# Shaping an antibody interface against a DUF2922 protein

The target was a DUF2922 domain-containing protein from Mesoaciditogaceae.

Target sequence: MKYLNLRWINSQDSSQRALRISDPKDGLTQDEVTAFMQKVVSTNLLQTSKNSMVDTVDSATIVDTTSTELFNLIQ

Starting antibody Fv, numbered sequentially along each chain: VH: QVQLQESGPGLVKPSETLSLTCTVSGGSISDSRYAWTWIRQSPGKGLEWIGHIFASGKANYNPSLKSRLTISIDTSKTQFSLKLSSVTAADTAIYYCVRMQGSGLTAIWGQGTMVTVSS VL: DIQMTQSPSSLSASVGDRVTITCQASQDIDEYLNWYQQKPGKAPKLLIYDASTLQTGVPSRFSGSGSGTDFTFTISSLQPEDIATYFCQHNDSSPRAFGGGTKVEIK

The two are predicted to dock like this:
């Protein structure tokens, strides 16, 4: 299971907002994701957990929660 | 591979200023994604977040220490620093520098340096 | 400021036991809580971030859950190498704060 974890902060109080996007499209580029996250900042669309406006792009991470099997199951 | 190393005097007299430097190697300190962080650990108070600084120079401080505390960054030397004035025995601790990302995806800790406040 | 109350302060358990540690935040911190493991003489090591997400390379016997103010850390089957002090830490805003720690020992 994969999700894209996007994170912004407010630089004054270090508060944050993370958004998870399920099943991100294959082949997303850093430039595409960065441009989206910067647009969110420039349009004042998102607040942190402390109701501060996000003003800084922090990170974007693909998280895969699939466990590695120790043994292959036989059919 | 990024590494952080604390340096500074291990013994500081009461009422003086504690001054520590964290030297960052194997990477840049100018990346805006990271909070360059100081954390200390003492037997009495456990782990205590002191404050952090971003590459922009913006710092946030623990309010309990703010009146005595300055954190600075020098991108040309790949260093950030801590100054804590008017120290007492309560400031005796192991001091760590830490590269933090807000996501918690990575935290890179220095080795820690013991600072004792004693006459 | 957000205080973290961690319990218990210490526990003793047998190898193979399920171990549970709790943290309570004084205010809502959403999911912005980390769990650290610290062995004597070492810096803390991040095990879990965002309350439930395992850091890369962390064994699956470690887990975390919760959101808001109440958080739980679990070791499903305690191993000898899990002897350490465990800390929660909110990563919600400045100032960040740690729980008081839980020393885990083998009885």
């Amino acid at each position: 299971m994969k999700y894209l974890n996007l994170r912004w902060i407010n630089s004054q109080d270090s508060s944050q907002r993370a958004l998870r996007i399920s099943d991100p499209k294959d082949g997303l580029t850093q430039d595409e994701v960065t441009a989206f996250m910067q647009k969110v900042v420039s349009t004042n669309l998102l607040q942190t957990s402390k109701n501060s406006m996000v003003d800084t792009v922090d990170s974007a991470t693909i998280v895969d929660t699939t466990s590695t099997e120790l043994f292959n199951l036989i059919q | 591979q990024v590494q952080l190393q604390e340096s500074g005097p291990g013994l500081v007299k009461p009422s003086e200023t504690l001054s520590l430097t964290c030297t960052v190697s194997g990477g840049s300190i100018s990346d805006s994604r990271y909070a360059w962080t100081w954390i200390r650990q003492s037997p009495g108070k456990g782990l205590e977040w002191i404050g952090h600084i971003f590459a922009s120079g913006k710092a946030n401080y623990n309010p309990s220490l703010k009146s005595r505390l300055t954190i600075s960054i020098d991108t040309s030397k790949t260093q950030f620093s801590l100054k804590l004035s008017s120290v007492t025995a309560a400031d005796t601790a192991i001091y760590y520098c830490v590269r933090m990302q807000g996501s918690g995806l990575t935290a890179i800790w220095g080795q820690g340096t013991m600072v004792t406040v004693s006459s | 400021d957000i205080q973290m109350t961690q319990s218990p302060s210490s526990l003793s358990a047998s190898v193979g036991d399920r171990v549970t540690i709790t943290c309570q935040a004084s205010q809502d911190i959403d999911e912005y809580l980390n769990w650290y493991q610290q062995k004597p003489g070492k810096a803390p090591k991040l095990l879990i971030y965002d309350a439930s997400t395992l850091q890369t390379g962390v064994p699956s016997r470690f887990s975390g859950s919760g959101s808001g103010t109440d958080f739980t850390f679990t070791i499903s089957s305690l191993q000898p190498e899990d002897i350490a002090t465990y800390f929660c830490q909110h990563n919600d805003s400045s100032p960040r704060a740690f729980g008081g720690g839980t020393k885990v020992e083998i009885k």

All structures and binding effects described here were inferred by computation, not observed in experiments.

## Heavy CDR-H2 and the CDR3 loops

According to the prediction, the heavy F54G variant bound about as well as the template, the best design so far, which here was the starting antibody. Heavy F54 had rested against target I9, and glycine kept no steady contact. Light S94 also lost its hydrogen bond to target S14, while light Y32 gained packing against target S49 and light T53 a hydrogen bond to target R20. The ring appeared dispensable, although these gains may have masked its loss. The template was unchanged.

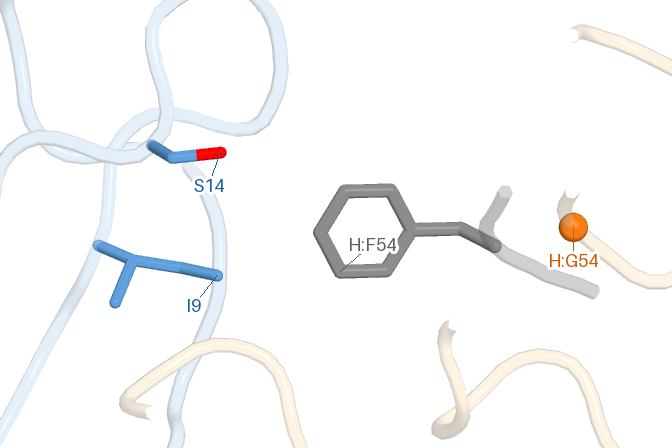
Heavy F54G beside target I9 and S14, with the old side chain in gray, the new one in orange and target residues in blue. The close-ups each come from a single predicted structure, whose polar contacts are dashed; only those that persist from model to model count as bonds in the text.

Computationally, the binder carrying heavy L105D, light S94Y and light R96F bound far less favorably than the template. Light S94 had hydrogen-bonded to target S14 and, backbone to backbone, to target D13. Light R96 had grazed target S14 and Q16, and heavy L105 target S59. The variant could not be docked with confidence. Adjacent aromatic rings may have crowded CDR-L3, but no individual swap could be blamed, and none was kept.

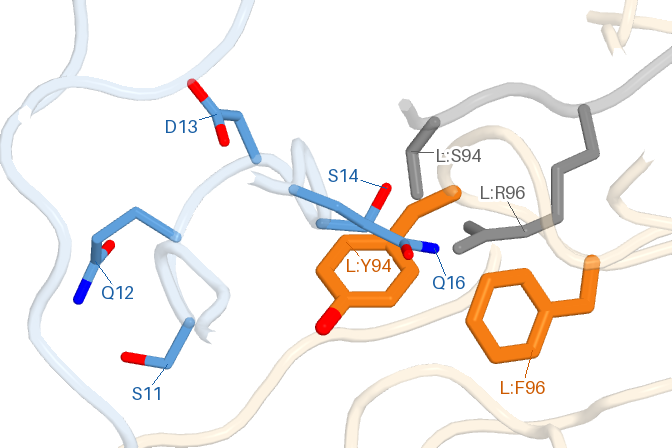
Light S94Y and R96F near target S11, Q12, D13, S14 and Q16.

## Light CDR-L1 and the surrounding loops

When binding was modelled for light E31N, the variant bound about as strongly as the template. The glutamate had only brushed target A18, and the neutral asparagine found no steady partner. With apparently little to lose or gain here, the template retained E31.

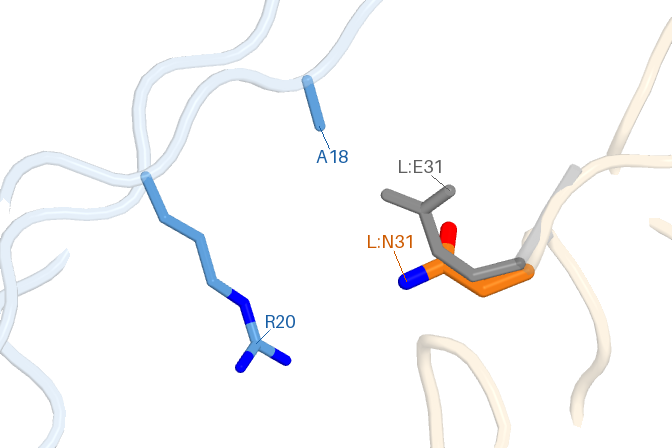
Light E31N near target A18 and R20.

The expected effect on affinity of heavy K58N, heavy L105F and light Y32I together was detrimental. Heavy K58 had lain against target Q12 and hydrogen-bonded to it, while heavy L105 had been marginal. Light Y32 had packed against target Q16 and hydrogen-bonded to the backbone of target A18, a bond isoleucine's side chain cannot make. That loss was a plausible cause, but the swaps came together and yielded no reliable pose. They were discarded.

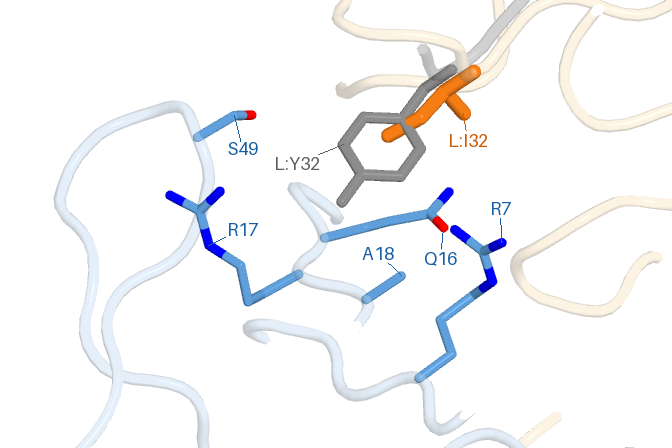
Light Y32I among target R7, Q16, R17, A18 and S49.

The light D30T variant's predicted grip was no tighter or looser than before. Aspartate had formed a salt bridge with target R17, whereas threonine only grazed target S49. Exposed charge pairs often contribute little because water competes for both partners, which may have applied here. Light D30 stayed.

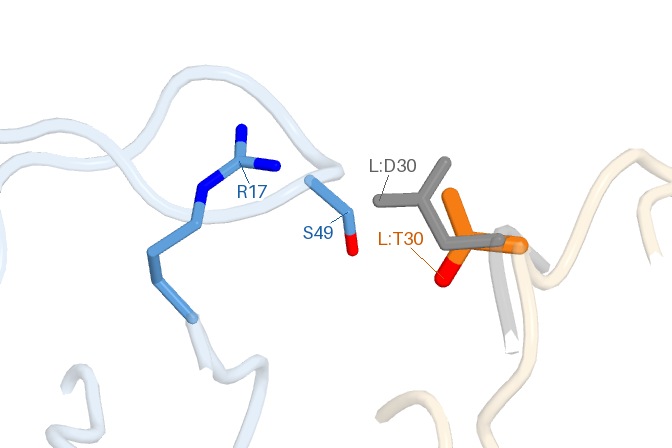
Light D30T near target R17 and S49.

Heavy S103G, light Y32I and light D50N rendered the binder far less potent in the prediction. Heavy S103 had packed against target R7 and hydrogen-bonded through its backbone to target D58. Light D50 had formed a salt bridge with target R7 and a hydrogen bond with target N5. The swaps thus removed packing and countercharge from the same arginine, along with the tyrosine that reached target Q16 and A18. No credible pose emerged, the losses could not be separated, and the template stood.

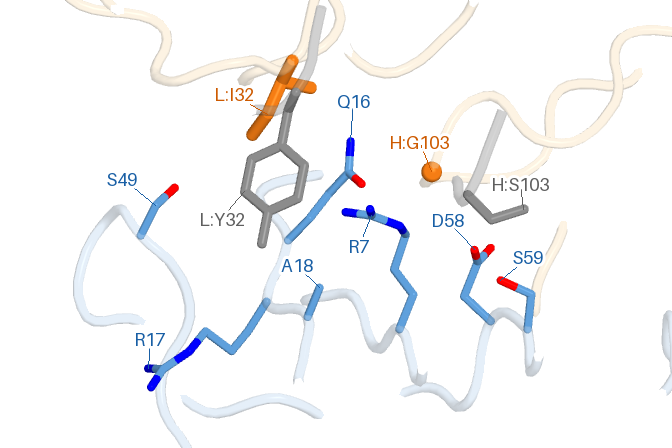
Light Y32I and heavy S103G among target R7, Q16, R17, A18, S49, D58 and S59.

## Light CDR-L2 and the target's strands

According to the prediction, the light S52F variant bound better than the template. Serine had made no steady contact, but phenylalanine lay against target R20. An aromatic ring suits arginine, whose flat, charged tip and aliphatic stem both offer surfaces for packing. Light E31 also gained a salt bridge to target R20, and light Y32 packed against target S49, suggesting that the neighborhood had settled more closely. This variant became the template.

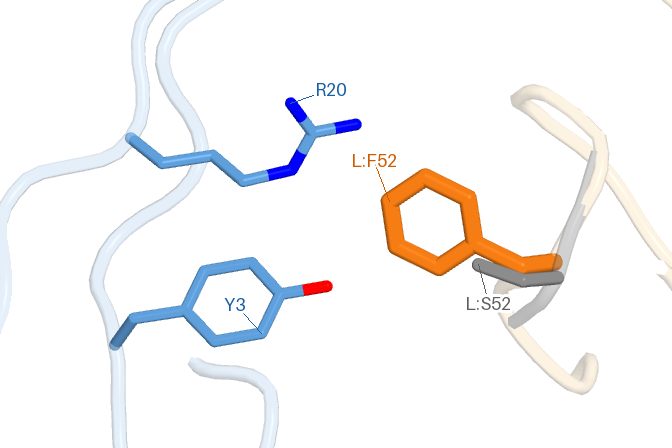
Light S52F near target Y3 and R20.

## Heavy CDR-H3 and light CDR-L1

Computationally, the binder carrying heavy G102Y bound comparably to the new template. Glycine had only skimmed target I9, S14 and D58. Tyrosine packed against target I9 and S11 and hydrogen-bonded to the latter's backbone. The added contacts did not explain the level result, and the swap was not adopted.

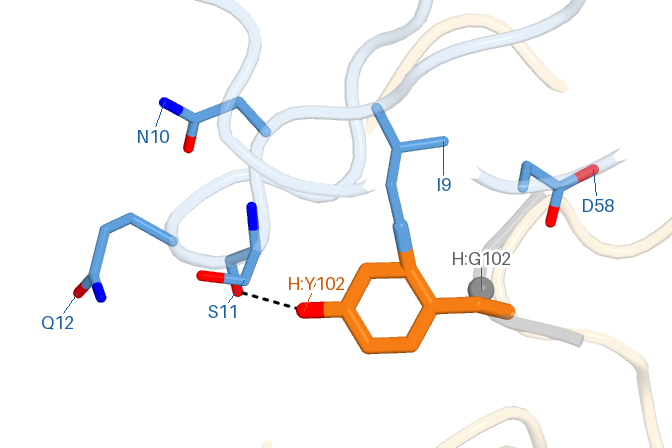
Heavy G102Y near target I9, N10, S11, Q12 and D58.

Binding was next modelled for light D30S, which bound about as strongly as the template. Like threonine, serine gave up the salt bridge to target R17 and made only glancing contact with target S49. The agreement between these small, neutral replacements suggested that the charge was optional, although the template kept it.

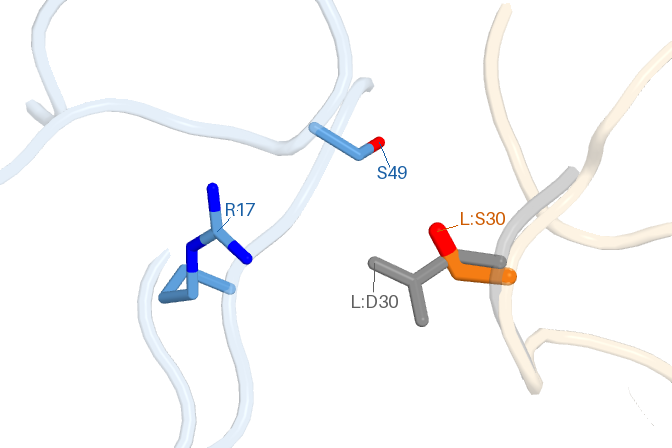
Light D30S near target R17 and S49.

No effect on affinity was expected from heavy L105I. In this template, leucine packed against target R7, and isoleucine did the same, while heavy S103 gained a backbone hydrogen bond to target Q16. Either aliphatic shape seemed able to lie along the arginine. Leucine remained.

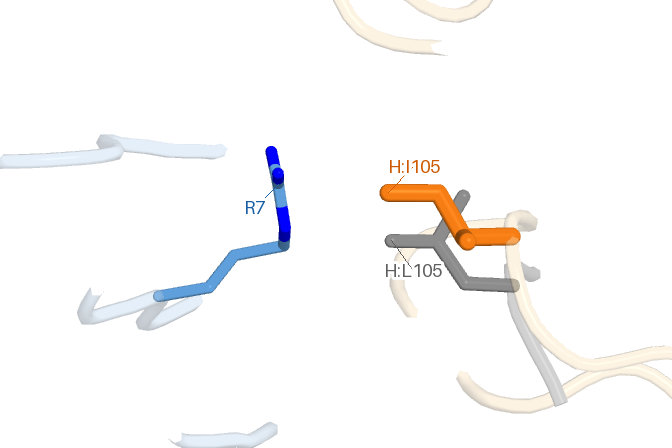
Heavy L105I beside target R7.

The light Y32D variant's modelled grip was far looser than before. Tyrosine had packed against target Q16 and S49 while hydrogen-bonding to the backbone of target A18. With aspartate, no dependable pose was found. Being short and charged, it probably could neither fill the space nor reach that backbone. This single swap showed that changing light Y32 alone could undo the predicted complex, and it was rejected.

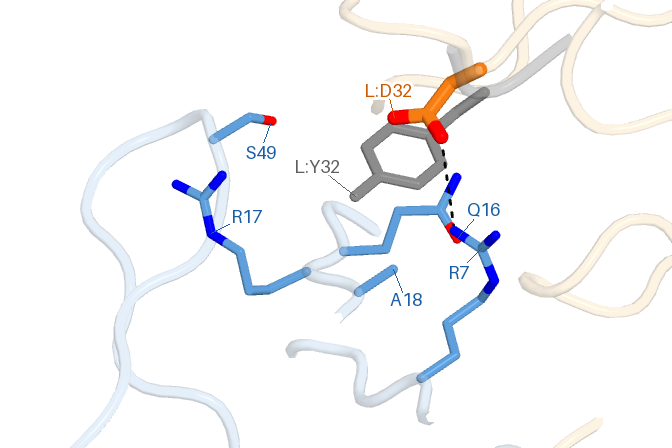
Light Y32D among target R7, Q16, R17, A18 and S49.

Light E31V rendered the binder neither more nor less potent in the prediction. Valine lost the salt bridge to target R20 and made no steady contact, while heavy K58 gained packing against target Q12. The benefit of light S52F therefore probably owed more to the ring than to the accompanying salt bridge. The template was unchanged.

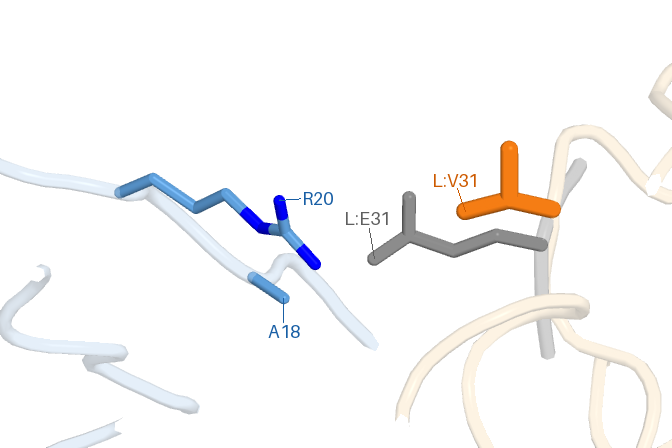
Light E31V near target A18 and R20.

## Around target R7 and Q16

According to the prediction, the variant with heavy L105K, light E31N and light S94V bound worse than the template. Heavy K105 still packed against target R7 and added hydrogen bonds to target S59 and T61, but it placed a positive charge beside that arginine. Light N31 lost the salt bridge to target R20. Light V94 kept the backbone bond to target D13 and packed against it, but lost the bond to target S14.

Elsewhere, heavy H52 gained a hydrogen bond to target S14 and heavy K58 packing against target Q12. On the light chain, D30 lost its salt bridge to target R17, Y32 its packing against target S49, and D50 its bond to target N5. Charge repulsion was a plausible but unisolated cause, and the swaps were dropped.

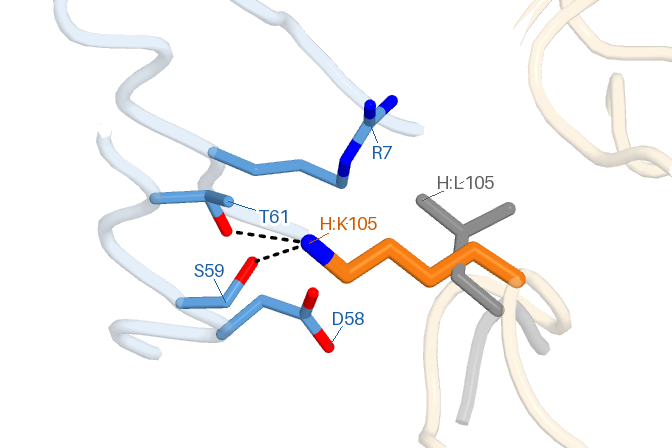
Heavy L105K near target R7, D58, S59 and T61.

Computationally, the binder carrying light T53K bound unfavorably compared with the template. Threonine had hydrogen-bonded to target Y3 and packed against target V63, work suited to its hydroxyl and methyl groups. The lysine variant had no trustworthy pose. A long, positive side chain probably fitted poorly on this strand surface near target R7, so threonine stayed.

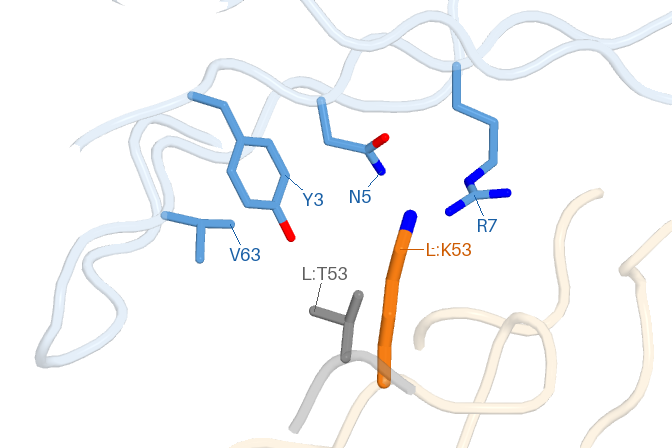
Light T53K near target Y3, N5, R7 and V63.

When heavy S103T, light D30G and light Y32W were modelled together, the variant bound less strongly than the template. Heavy S103 had packed against target R7 and hydrogen-bonded to target D58, and light D30 had paired with target R17. Tryptophan kept an aromatic ring at light position 32, but was bulkier and lacked the hydroxyl suited to reaching target A18. With no convincing pose and several swaps at once, its part remained uncertain. None was carried forward.

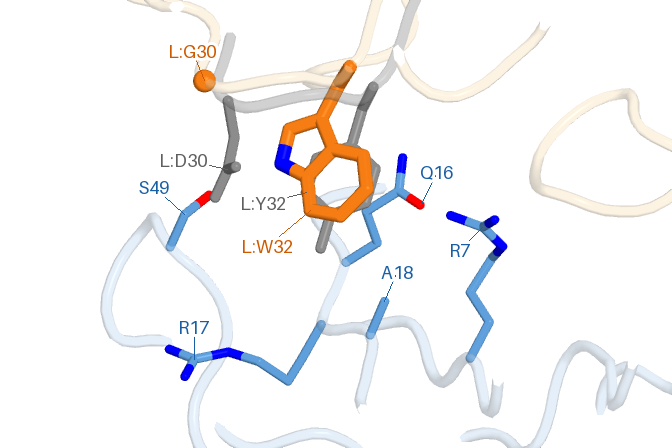
Light Y32W and D30G among target R7, Q16, R17, A18 and S49.

The expected effect on affinity of heavy K58H, light Y32V and light N91S was strongly detrimental. Heavy K58 had hydrogen-bonded to target Q12, as had the backbone of light N91 to target Q16. Valine could reproduce neither the breadth nor the hydroxyl of light Y32. The complex could not be modelled confidently, as with every replacement of that tyrosine, though the other swaps may have contributed. The template was retained.

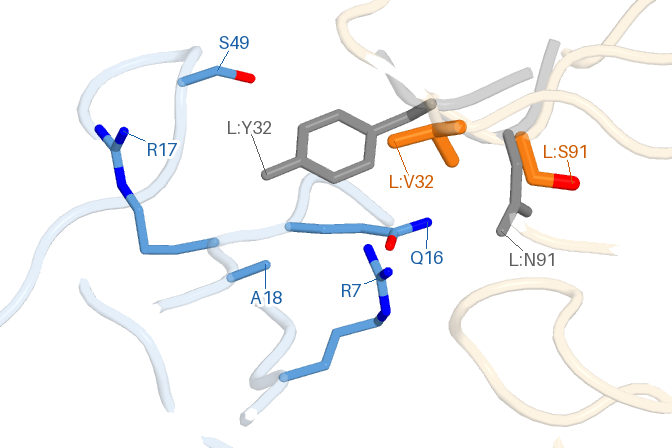
Light Y32V and N91S among target R7, Q16, R17, A18 and S49.

## Target D58 and the loops facing CDR-L3

The heavy Q101N variant's predicted grip was tighter than before. Glutamine had hydrogen-bonded to the backbone of target D58, whereas asparagine both hydrogen-bonded to that residue and packed against it. Shortening the side chain by one methylene apparently placed the amide better. This variant became the template.

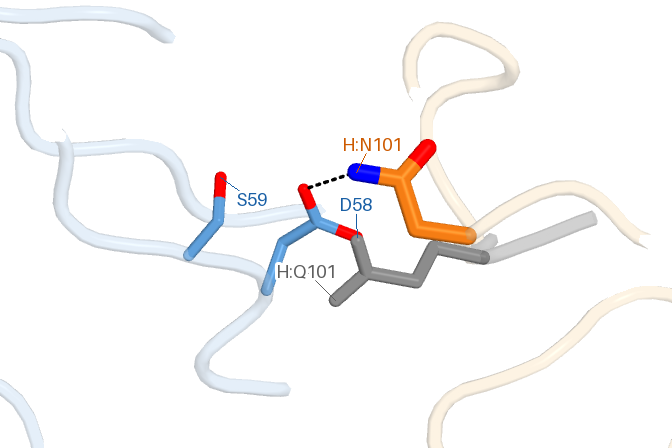
Heavy Q101N beside target D58 and S59.

Heavy S32P, light D92E and light S94A rendered the binder more potent in the prediction. Heavy position 32 had no steady contact before or after, though proline may have stiffened CDR-H1. Light E92 preserved aspartate's hydrogen bond to target S49 and its packing and salt bridge with target K50, and the longer side chain added packing against target S49. Light A94 lost the bond to target S14 but kept the backbone bond to target D13. Heavy N60 also gained a hydrogen bond to the backbone of target Q12. No swap could take sole credit, and all were carried forward.

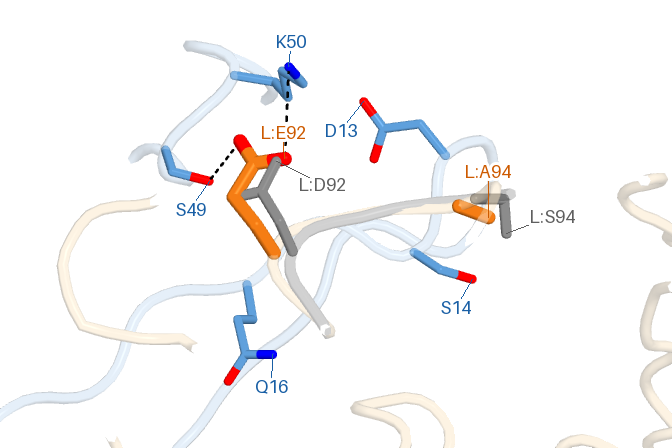
Light D92E and S94A near target D13, S14, Q16, S49 and K50.

## What the target asks of a binder

The best design combined heavy S32P and Q101N with light S52F, D92E and S94A. It was predicted to bind far better than the starting antibody, with a confidently modelled interface.

Final sequence: VH: QVQLQESGPGLVKPSETLSLTCTVSGGSISDPRYAWTWIRQSPGKGLEWIGHIFASGKANYNPSLKSRLTISIDTSKTQFSLKLSSVTAADTAIYYCVRMNGSGLTAIWGQGTMVTVSS VL: DIQMTQSPSSLSASVGDRVTITCQASQDIDEYLNWYQQKPGKAPKLLIYDAFTLQTGVPSRFSGSGSGTDFTFTISSLQPEDIATYFCQHNESAPRAFGGGTKVEIK

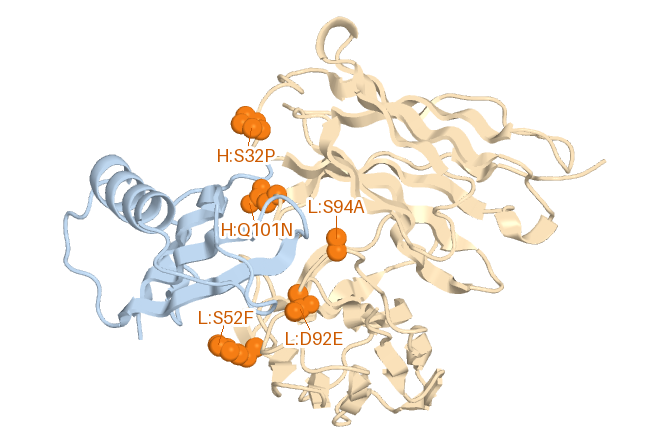
The final complex, with the target in pale blue, the binder in pale orange and side chains that differ from the start as orange spheres.

The predictions favored tyrosine at light 32, packing against target Q16 and S49 and bonding to the backbone of target A18. They also favored a small hydroxyl-bearing residue at light 53 for target Y3 and V63, an aromatic ring at light 52 against target R20, and a short amide at heavy 101 against target D58.

Less directly, they supported surrounding target R7 with an acid at light 50, serine at heavy 103 and an aliphatic side chain at heavy 105. They likewise supported glutamate at light 92 for target S49 and K50, and a small residue at light 94 whose backbone met target D13. The salt bridges from light 30 and 31 appeared individually optional, and aromatic packing against target I9 offered no clear advantage.

The changes to avoid, on these predictions, were replacing light Y32, putting lysine at light 53 and, with less certainty, placing a charge at heavy 105 or crowding CDR-L3 with aromatic rings.